Recognizing a polar surface on 5-carboxymethyl-2-hydroxymuconate delta-isomerase

The chemical problem at this site is how to grip a surface that water already serves well. The target, 5-carboxymethyl-2-hydroxymuconate delta-isomerase from Pseudomonadota, presents loops and short helical stretches rich in carboxylates, histidines and backbone polar groups, with a few nonpolar side chains among them. A binder must repay the cost of displacing that water. Here an 85-residue minibinder meets the site with its first and third helices.

Target sequence: MPNVIIEVSHDHLISQPDNLLARVNDTLWQSGNFKLQSDIKSRIYYPNHALVGLTDSGDEAFVMAHFYLMPGRDDATIQSLAQRIADAIKAHLQQFESEVPVGSLQICVNSTTLSANYVKQYVEFK

Starting binder sequence: NPNLTPQERQRAERDRRFNRAVMRRQLRLLEAAAPSATGQQRRDNESDIRTVIRLLGQVDAEADPDDVYAQFIALLRAIHARRQQ

Structure prediction before any mutation:
Amino acid sequence: MPNVIIEVSHDHLISQPDNLLARVNDTLWQSGNFKLQSDIKSRIYYPNHALVGLTDSGDEAFVMAHFYLMPGRDDATIQSLAQRIADAIKAHLQQFESEVPVGSLQICVNSTTLSANYVKQYVEFK
Amino acid sequence: NPNLTPQERQRAERDRRFNRAVMRRQLRLLEAAAPSATGQQRRDNESDIRTVIRLLGQVDAEADPDDVYAQFIALLRAIHARRQQ
């Protein structure tokens, strides 16, 4: 842990998705809250159908990030980490604003603290 | 395209819906700007309107949605670049 799952309403909204994932992992690493860079994992998914509001105007889109982490951090720290993820997504969209075909986009970040029942194993392949 | 898998057809249809929606939005913006456009701005606006209408026609003809979108993004970049000058 941590893990970030990013859902975007359409894949055309995110230019250079590998660079976005790198930016998200970097801002989490630079927070000083994690001991090992390789524990930070992120990915992007796109639904086959998405809608903002009641009609498909072409004007609105969303990014929903699900942020998972181990227990033990206070709420202020968790909020700060979630804000870093939102800011990284926003900065990426602003960097590529000439390629964004919608008028507005909502960036939502939900934080979930895992239970103590989380299991992690490490495997090497030759 | 008769050789597409069901999943590929679903994705192409999703992309056509997205293309149509964002291109119709852009057309509304261009048409709203037309009454106040003069000189080179007017010529550019009229050319941009023709481009979007042509691309919408390609969506309706079920042209490859990736090709249509690439042309649309090139237009958006051109519009953005003109606003920076």
């Amino acid at each position: 842990m941590p893990n970030v799952i990013i859902e975007v309403s359409h894949d055309h909204l995110i230019s250079q998705p590998d660079n976005l994932l790198a930016r998200v992992n970097d801002t989490l690493w630079q927070s000083g809250n994690f001991k090992l860079q390789s524990d930070i994992k992120s990915r992007i998914y796109y639904p086959n159908h998405a809608l903002v509001g009641l009609t498909d105007s072409g004007d609105e889109a969303f990014v929903m990030a699900h942020f998972y982490l181990m227990p033990g951090r206070d709420d202020a720290t968790i909020q700060s980490l979630a804000q870093r993820i939102a800011d990284a997504i926003k900065a990426h969209l602003q960097q590529f604003e000439s390629e964004v075909p919608v008028g507005s986009l909502q960036i939502c970040v939900n934080s979930t603290t895992l239970s103590a029942n989380y299991v992690k194993q490490y495997v090497e392949f030759k | 395209n008769p050789n597409l898998t069901p999943q590929e057809r679903q994705r192409a249809e999703r992309d056509r819906r997205f293309n149509r929606a964002v291109m119709r939005r852009q057309l509304r913006l261009l048409e709203a700007a037309a009454p106040s456009a003069t000189g080179q701005q007017r010529r550019d606006n009229e050319s941009d309107i023709r481009t979007v209408i042509r691309l919408l026609g390609q969506v309706d003809a079920e042209a490859d949605p990736d090709d249509v979108y690439a042309q649309f993004i090139a237009l958006l970049r051109a519009i953005h670049a003109r606003r920076q000058q």

All structures and outcomes below come from computer prediction, and none has been measured in the laboratory. Each step alters the running best, initially the starting binder, and is compared with it. Every change is to a binder residue.

Step 1. D66S replaces a helix 3 aspartate that only grazes the target's His12. Predicted affinity is essentially unchanged, and the starting binder remains the running best. Ser66 finds no lasting partner, although the binder's Tyr69 gains a hydrogen bond to the His12 backbone. Position 66 probably lies too far out to matter much.

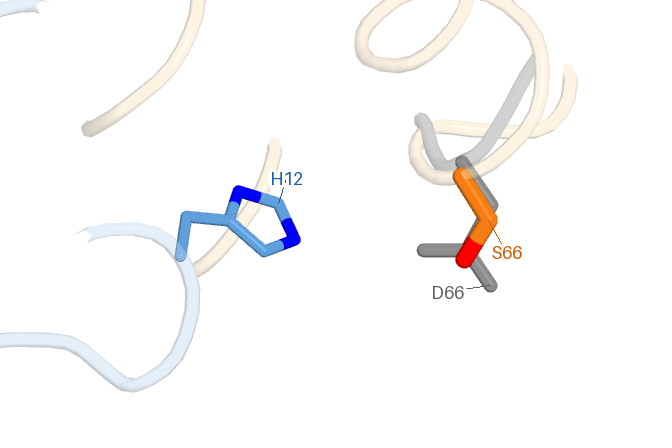
D66S beside the target's His12, with the old side chain in gray, the new one in orange and target residues in blue. The close-ups each come from a single predicted structure, whose polar contacts are dashed; the discussion ignores those that don't recur across predictions.

Step 2. F18Y adds a hydroxyl to a helix 1 ring that rests against the target's His10, His12, Leu13 and Pro101. The variant is predicted to bind more weakly and is dropped. Tyr18 keeps the first three contacts but loses Pro101, and the backbone hydrogen bond from the binder's Tyr69 appears again. A polar tip may be hard to accommodate near the nonpolar leucine and proline.

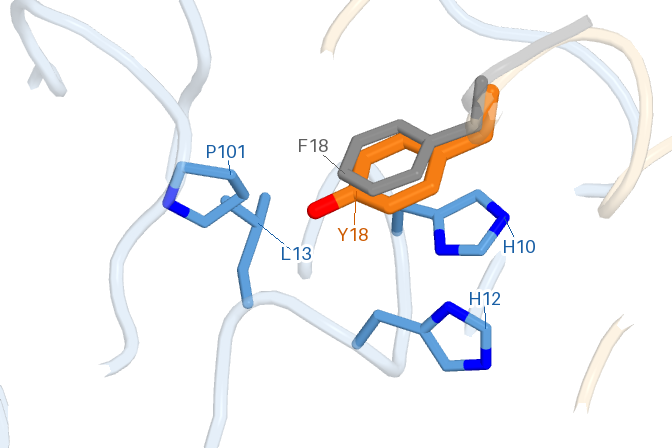
F18Y among the target's His10, His12, Leu13 and Pro101.

Step 3. I73M/R77K alters two helix 3 residues that both lie against the target's Glu99, the arginine also forming a salt bridge with it. Predicted affinity increases, and the pair enters the running best. Met73 and Lys77 reproduce the earlier contacts, which therefore do not explain the gain. Flexible, unbranched chains may fit the glutamate better, but neither change can be credited alone.

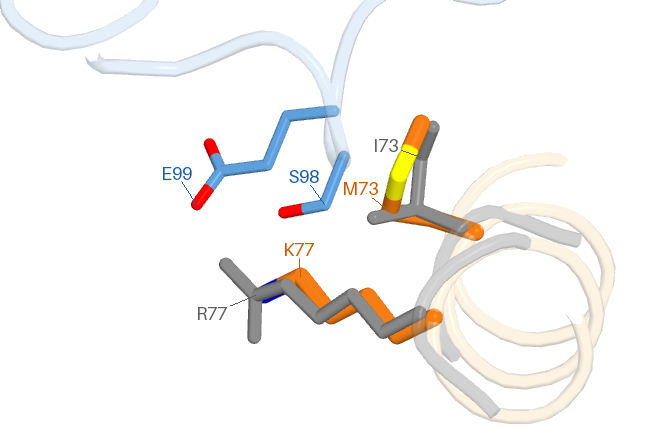
I73M/R77K next to the target's Ser98 and Glu99.

Step 4. Y69L/K77R removes a helix 3 ring that leans on the target's His12 and exchanges the lysine paired with Glu99. The variant underperforms by a wide margin in silico and is discarded. Leu69 still touches His12, while Arg77 keeps the salt bridge without the accompanying packing. The binder's Met73 reaches the target's Pro101, but its Arg25 loses a hydrogen bond to that proline's backbone. Leucine may be a poor substitute for a flat ring against histidine, though the arginine could share the blame.

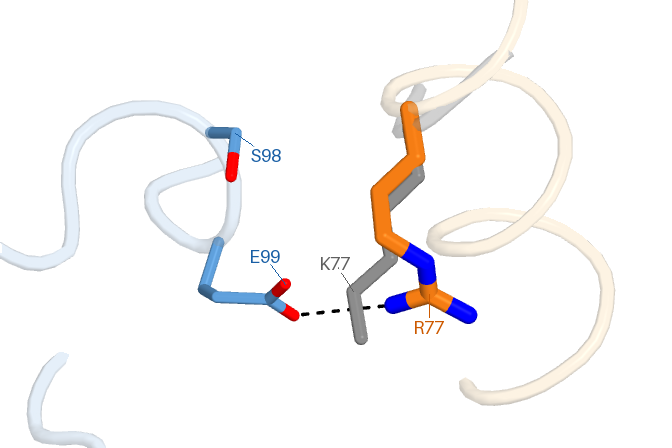
The K77R change near the target's Ser98 and Glu99.

Step 5. Y69F/M73I changes the tyrosine on the target's His12 and the methionine on its Glu99. This combination is expected to be a weaker binder and is not kept. Phe69 touches both His12 and Pro101, and Ile73 still meets Glu99, yet the binder's Arg25 again loses its bond to the Pro101 backbone. Either change might shift the helices enough to disturb it.

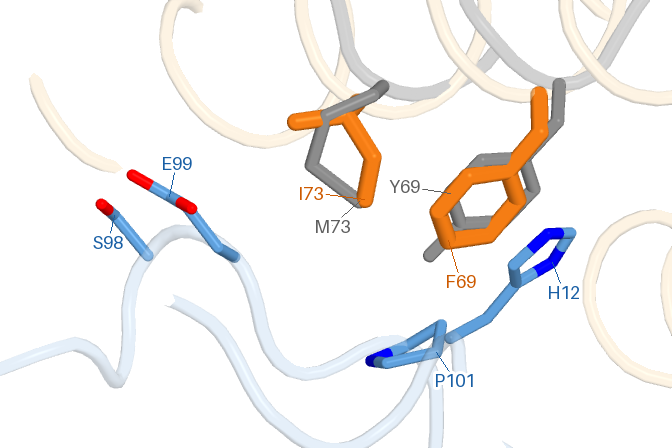
Y69F/M73I with the target's His12, Ser98, Glu99 and Pro101.

Step 6. Q10D/R14Y acts on helix 1, where Gln10 touches the target's Asn48, and Arg14 lies across its His10 and Asn48 while pairing with its Asp11. Predicted affinity holds steady, so the running best stands. The new Asp10 hydrogen-bonds to the target's His49, and Tyr14 covers its His10, Asn48, His49 and Ala50 and bonds to its Ser9 backbone. The binder's Arg17 trades hydrogen bonds with Asn48 and His49 for the Ala50 backbone and a salt bridge to Asp56, while the binder's Asp15 no longer sits near the like charge of Asp11. One polar network apparently substitutes for another.

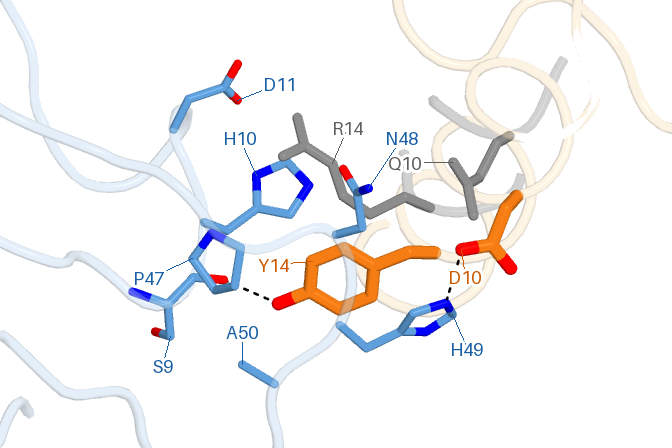
Q10D/R14Y beside the target's Ser9, His10, Asp11 and Pro47 through Ala50.

Step 7. R14A cuts back that same arginine, removing its reach to the target's His10, Asp11 and Asn48. Predicted affinity decreases sharply, and Arg14 stays. The variant has no reliable modelled placement, so new contacts cannot be assigned. Since tyrosine is tolerated here alongside Q10D, the position seems to need a large side chain spanning the loops more than it needs a positive charge.

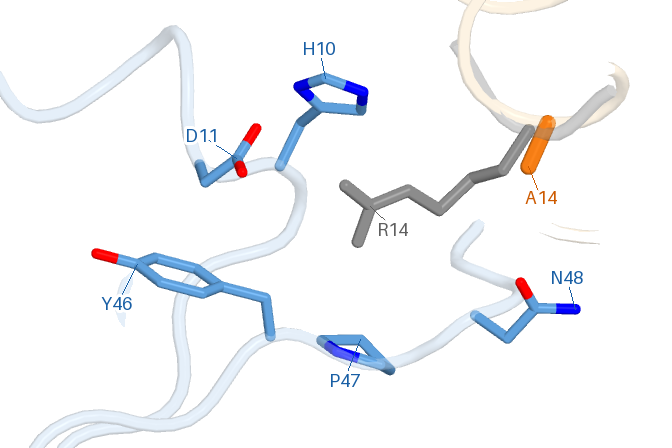
R14A laid onto the earlier design's pose, near the target's His10, Asp11, Tyr46, Pro47 and Asn48.

Step 8. L76F enlarges a helix 3 leucine that touches the target's Pro101. The change is predicted to stabilize the complex and is carried forward. Phe76 spreads over the target's Ser98, Val100 and Pro101, and the binder's Tyr69 and Met73 now reach the proline too. Proline's ring is a good partner for aromatic faces, and the gain plausibly comes from enclosing it more fully.

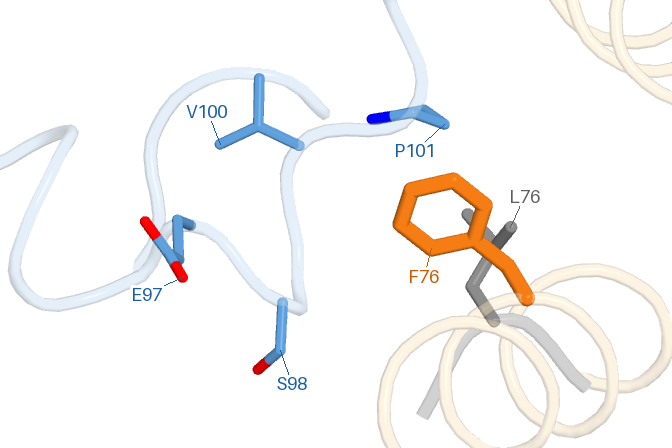
L76F against the target's Glu97, Ser98, Val100 and Pro101.

Step 9. Q10H replaces the glutamine that, in the running best, both touches and hydrogen-bonds to the target's Asn48. The variant underperforms in silico and is set aside. The new histidine contacts Asn48 and His49, bonding to the backbone of the first and to the second as well. The binder's Arg25 picks up the target's Gly103, but its Arg17 loses the Asn48 backbone. The histidine may simply displace a better-placed partner.

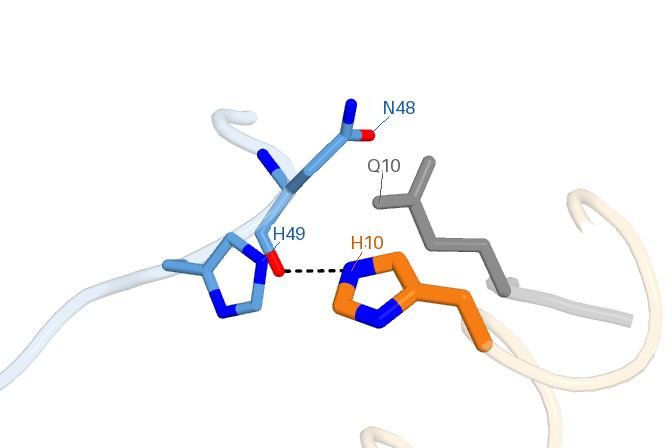
Q10H at the target's Asn48 and His49.

Step 10. Q10I puts a hydrocarbon in place of the same amide partner of the target's Asn48. The variant is predicted to bind about as tightly, and Gln10 is retained. Ile10 lies against Asn48 with no hydrogen bond, suggesting that the glutamine's bond is worth little over one to water.

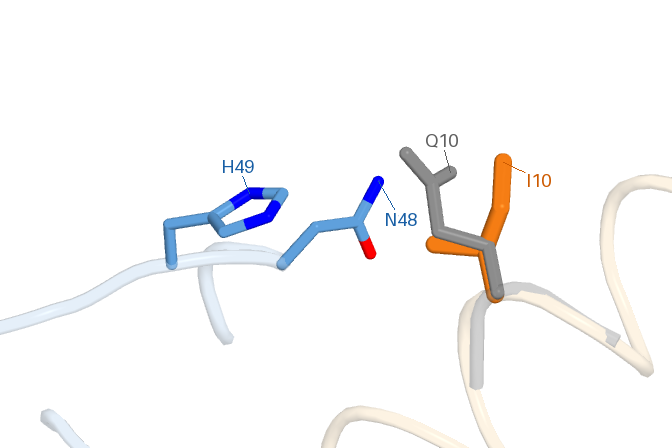
Q10I at the target's Asn48 and His49.

Step 11. F18N substitutes a small amide for the ring seated among the target's His10, His12, Leu13 and Pro101. The result is expected to be a much weaker binder and is rejected. The prediction settles on no dependable arrangement of the complex. Asparagine is probably too short and polar to join these two segments of the target.

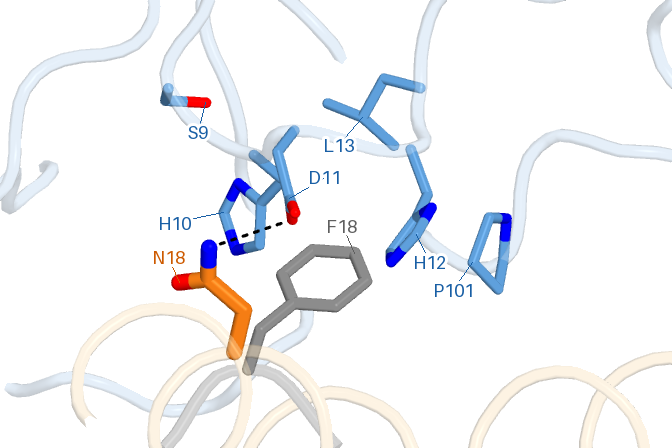
F18N with the target's Ser9 through Leu13 and Pro101.

Step 12. R11F removes a helix 1 arginine that forms a salt bridge with the target's Asp11. The variant performs comparably in silico, leaving the running best as it is. Phe11 merely brushes the target's Asn48, against which the binder's Gln10 no longer packs. The salt bridge seems dispensable, perhaps because the binder's Arg14 also pairs with that aspartate.

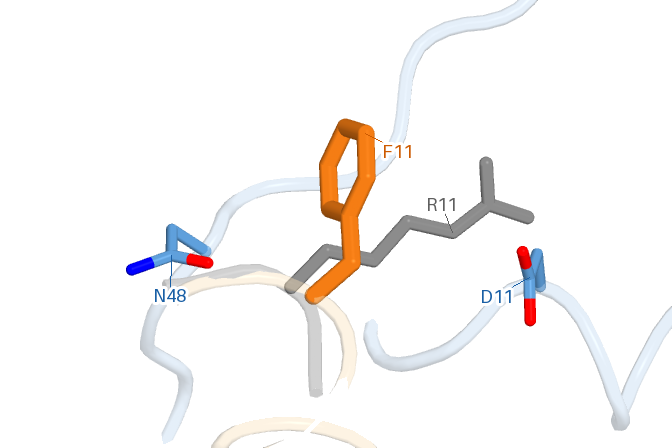
R11F near the target's Asp11 and Asn48.

Step 13. A21I/K77F changes a helix 1 alanine that skims the target's Asp56, Ser57 and Gly58, and the lysine, which in this model only lightly meets its Ser98 and Glu99. The pair is predicted to destabilize the complex greatly and is abandoned. The binder docks differently, with Ile21 lacking a consistent partner and Phe77 on the target's Ala22, Arg23 and Asp26. Crowding at position 21 or loss of charge at 77 could each disfavor the original arrangement.

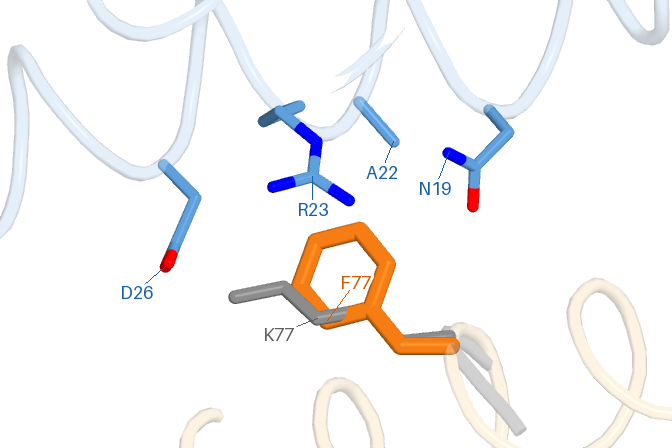
K77F with the old binder laid onto the new pose, beside the target's Asn19, Ala22, Arg23 and Asp26.

Step 14. F18Q tries a longer amide in place of the ring that contacts the target's His10, His12, Leu13 and Pro101. Predicted affinity decreases steeply, and Phe18 stays. Gln18 bonds to the target's Ser9 and Asp11 backbone but packs only against its His10. The binder's Arg14 and Asp15 rearrange their contacts, and its Tyr69 leaves Pro101. As with tyrosine and asparagine, polarity appears unwelcome here, and new hydrogen bonds do not make up for lost nonpolar cover.

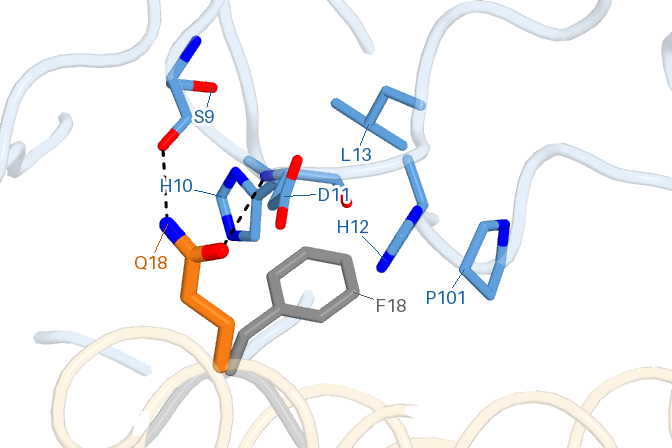
F18Q with the target's Ser9 through Leu13 and Pro101.

Step 15. A21M/V22L enlarges both the alanine facing the target's Asp56 to Gly58 and the neighboring valine, which sits on its Pro101. The variant is predicted to bind far more weakly and is not adopted. Met21 reaches Asp56 and Gly58, and Leu22 keeps the proline, but the binder's Phe18 and Tyr69 both lose it. Added bulk at either position may wedge the surfaces apart.

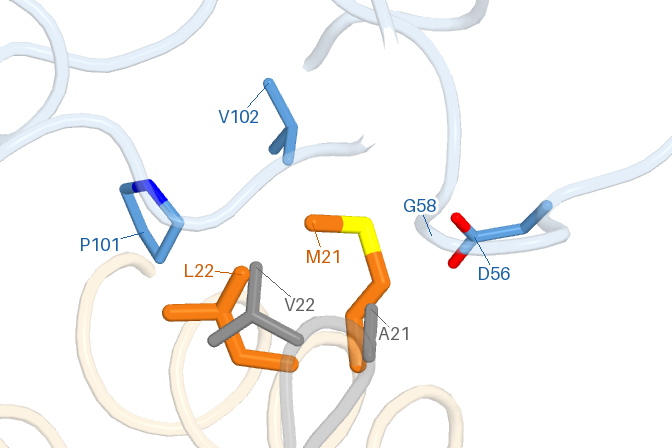
A21M/V22L facing the target's Asp56, Gly58, Pro101 and Val102.

Step 16. R11T/A21Y replaces the arginine paired with the target's Asp11 and the alanine near its Asp56 to Gly58. The design underperforms severely in silico, and both changes are dropped. Thr11 has no persistent contact. Tyr21 touches the target's Asp56, Gly58, Asp59, Glu60 and Val102 and bonds to the Asp59 and Glu60 backbone, yet Pro101 loses both its hydrogen bond from the binder's Arg25 and its contact with Tyr69. Because Arg11 appears dispensable in step 12, bulk at 21 is the likelier cause, though it is not isolated.

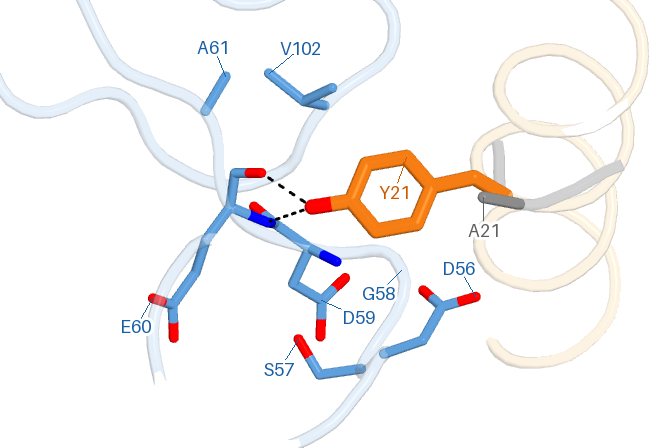
The A21Y change beside the target's Asp56 through Ala61 and Val102.

Step 17. H80K replaces a helix 3 histidine that hydrogen-bonds to the target's Glu97 and touches its Ser98. The variant is predicted to bind more tightly and becomes the running best. Lys80 donates a hydrogen bond to the Glu97 backbone. Histidine is mostly neutral near pH 7, so a full positive charge probably suits this acidic stretch better, even without a salt bridge.

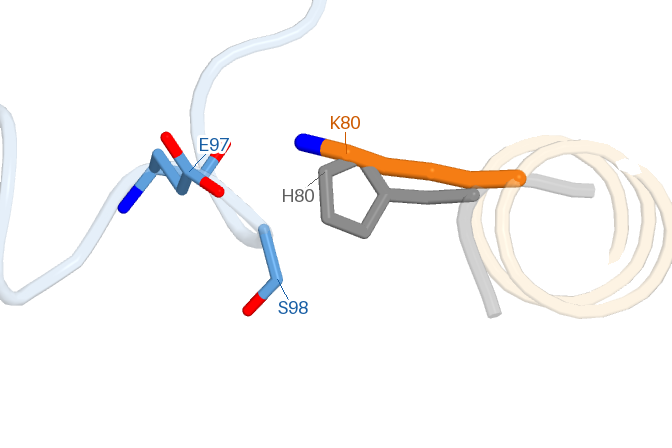
H80K at the target's Glu97 and Ser98.

Step 18. F76L restores leucine in place of the ring lying on the target's Val100 and Pro101. The reversal is predicted to destabilize the complex, so Phe76 remains. Leu76 touches only the proline, and the binder's Lys77 loses its salt bridge to the target's Glu99. This agrees with step 8 and suggests that the ring also helps position its neighbors.

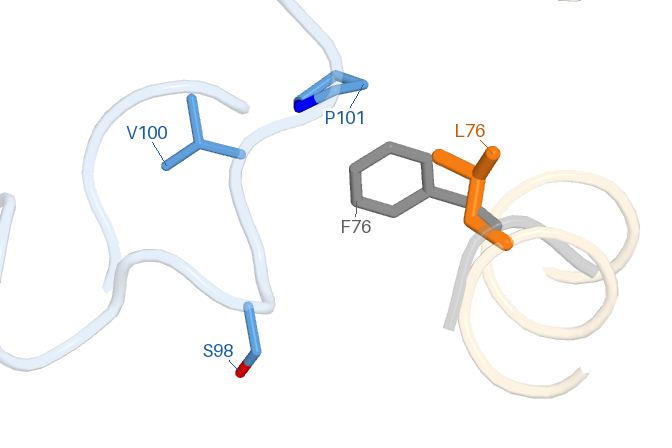
F76L against the target's Ser98, Val100 and Pro101.

The best design overall comes from step 17 and carries I73M/L76F/R77K/H80K, all on helix 3. It is expected to be a much stronger binder than the starting design, and its interface is modelled with confidence.

Final binder sequence: NPNLTPQERQRAERDRRFNRAVMRRQLRLLEAAAPSATGQQRRDNESDIRTVIRLLGQVDAEADPDDVYAQFMALFKAIKARRQQ

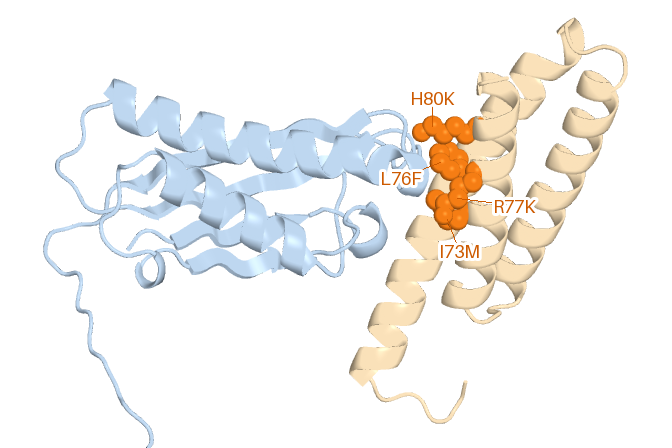
The final complex, with the target in pale blue, the binder in pale orange and side chains that differ from the start as orange spheres.

For this target, the predictions favor a nonpolar enclosure of its Pro101, built from the binder's Phe18, Val22, Tyr69, Met73 and Phe76. Phenylalanine is preferred at 18, where it also covers the target's His10, His12 and Leu13, and at 76, where it extends to Val100. Tyr69 is worth keeping, although its replacements come only with other changes.

Around this core, the predictions favor a large side chain at binder position 14, lysines at 77 and 80 facing the target's Glu99 and Glu97, and undisturbed backbone hydrogen bonds from Arg25 to the target's Pro101 and probably from Arg17 to its Asn48. Binder positions 10, 11 and 66 allow some latitude, histidine at 10 excepted. The predictions disfavor polar groups at 18, truncation at 14 and, on the evidence of paired changes alone, enlargement of Ala21. Extra contacts at the margins do not appear to repay loosening the hold on the target's proline.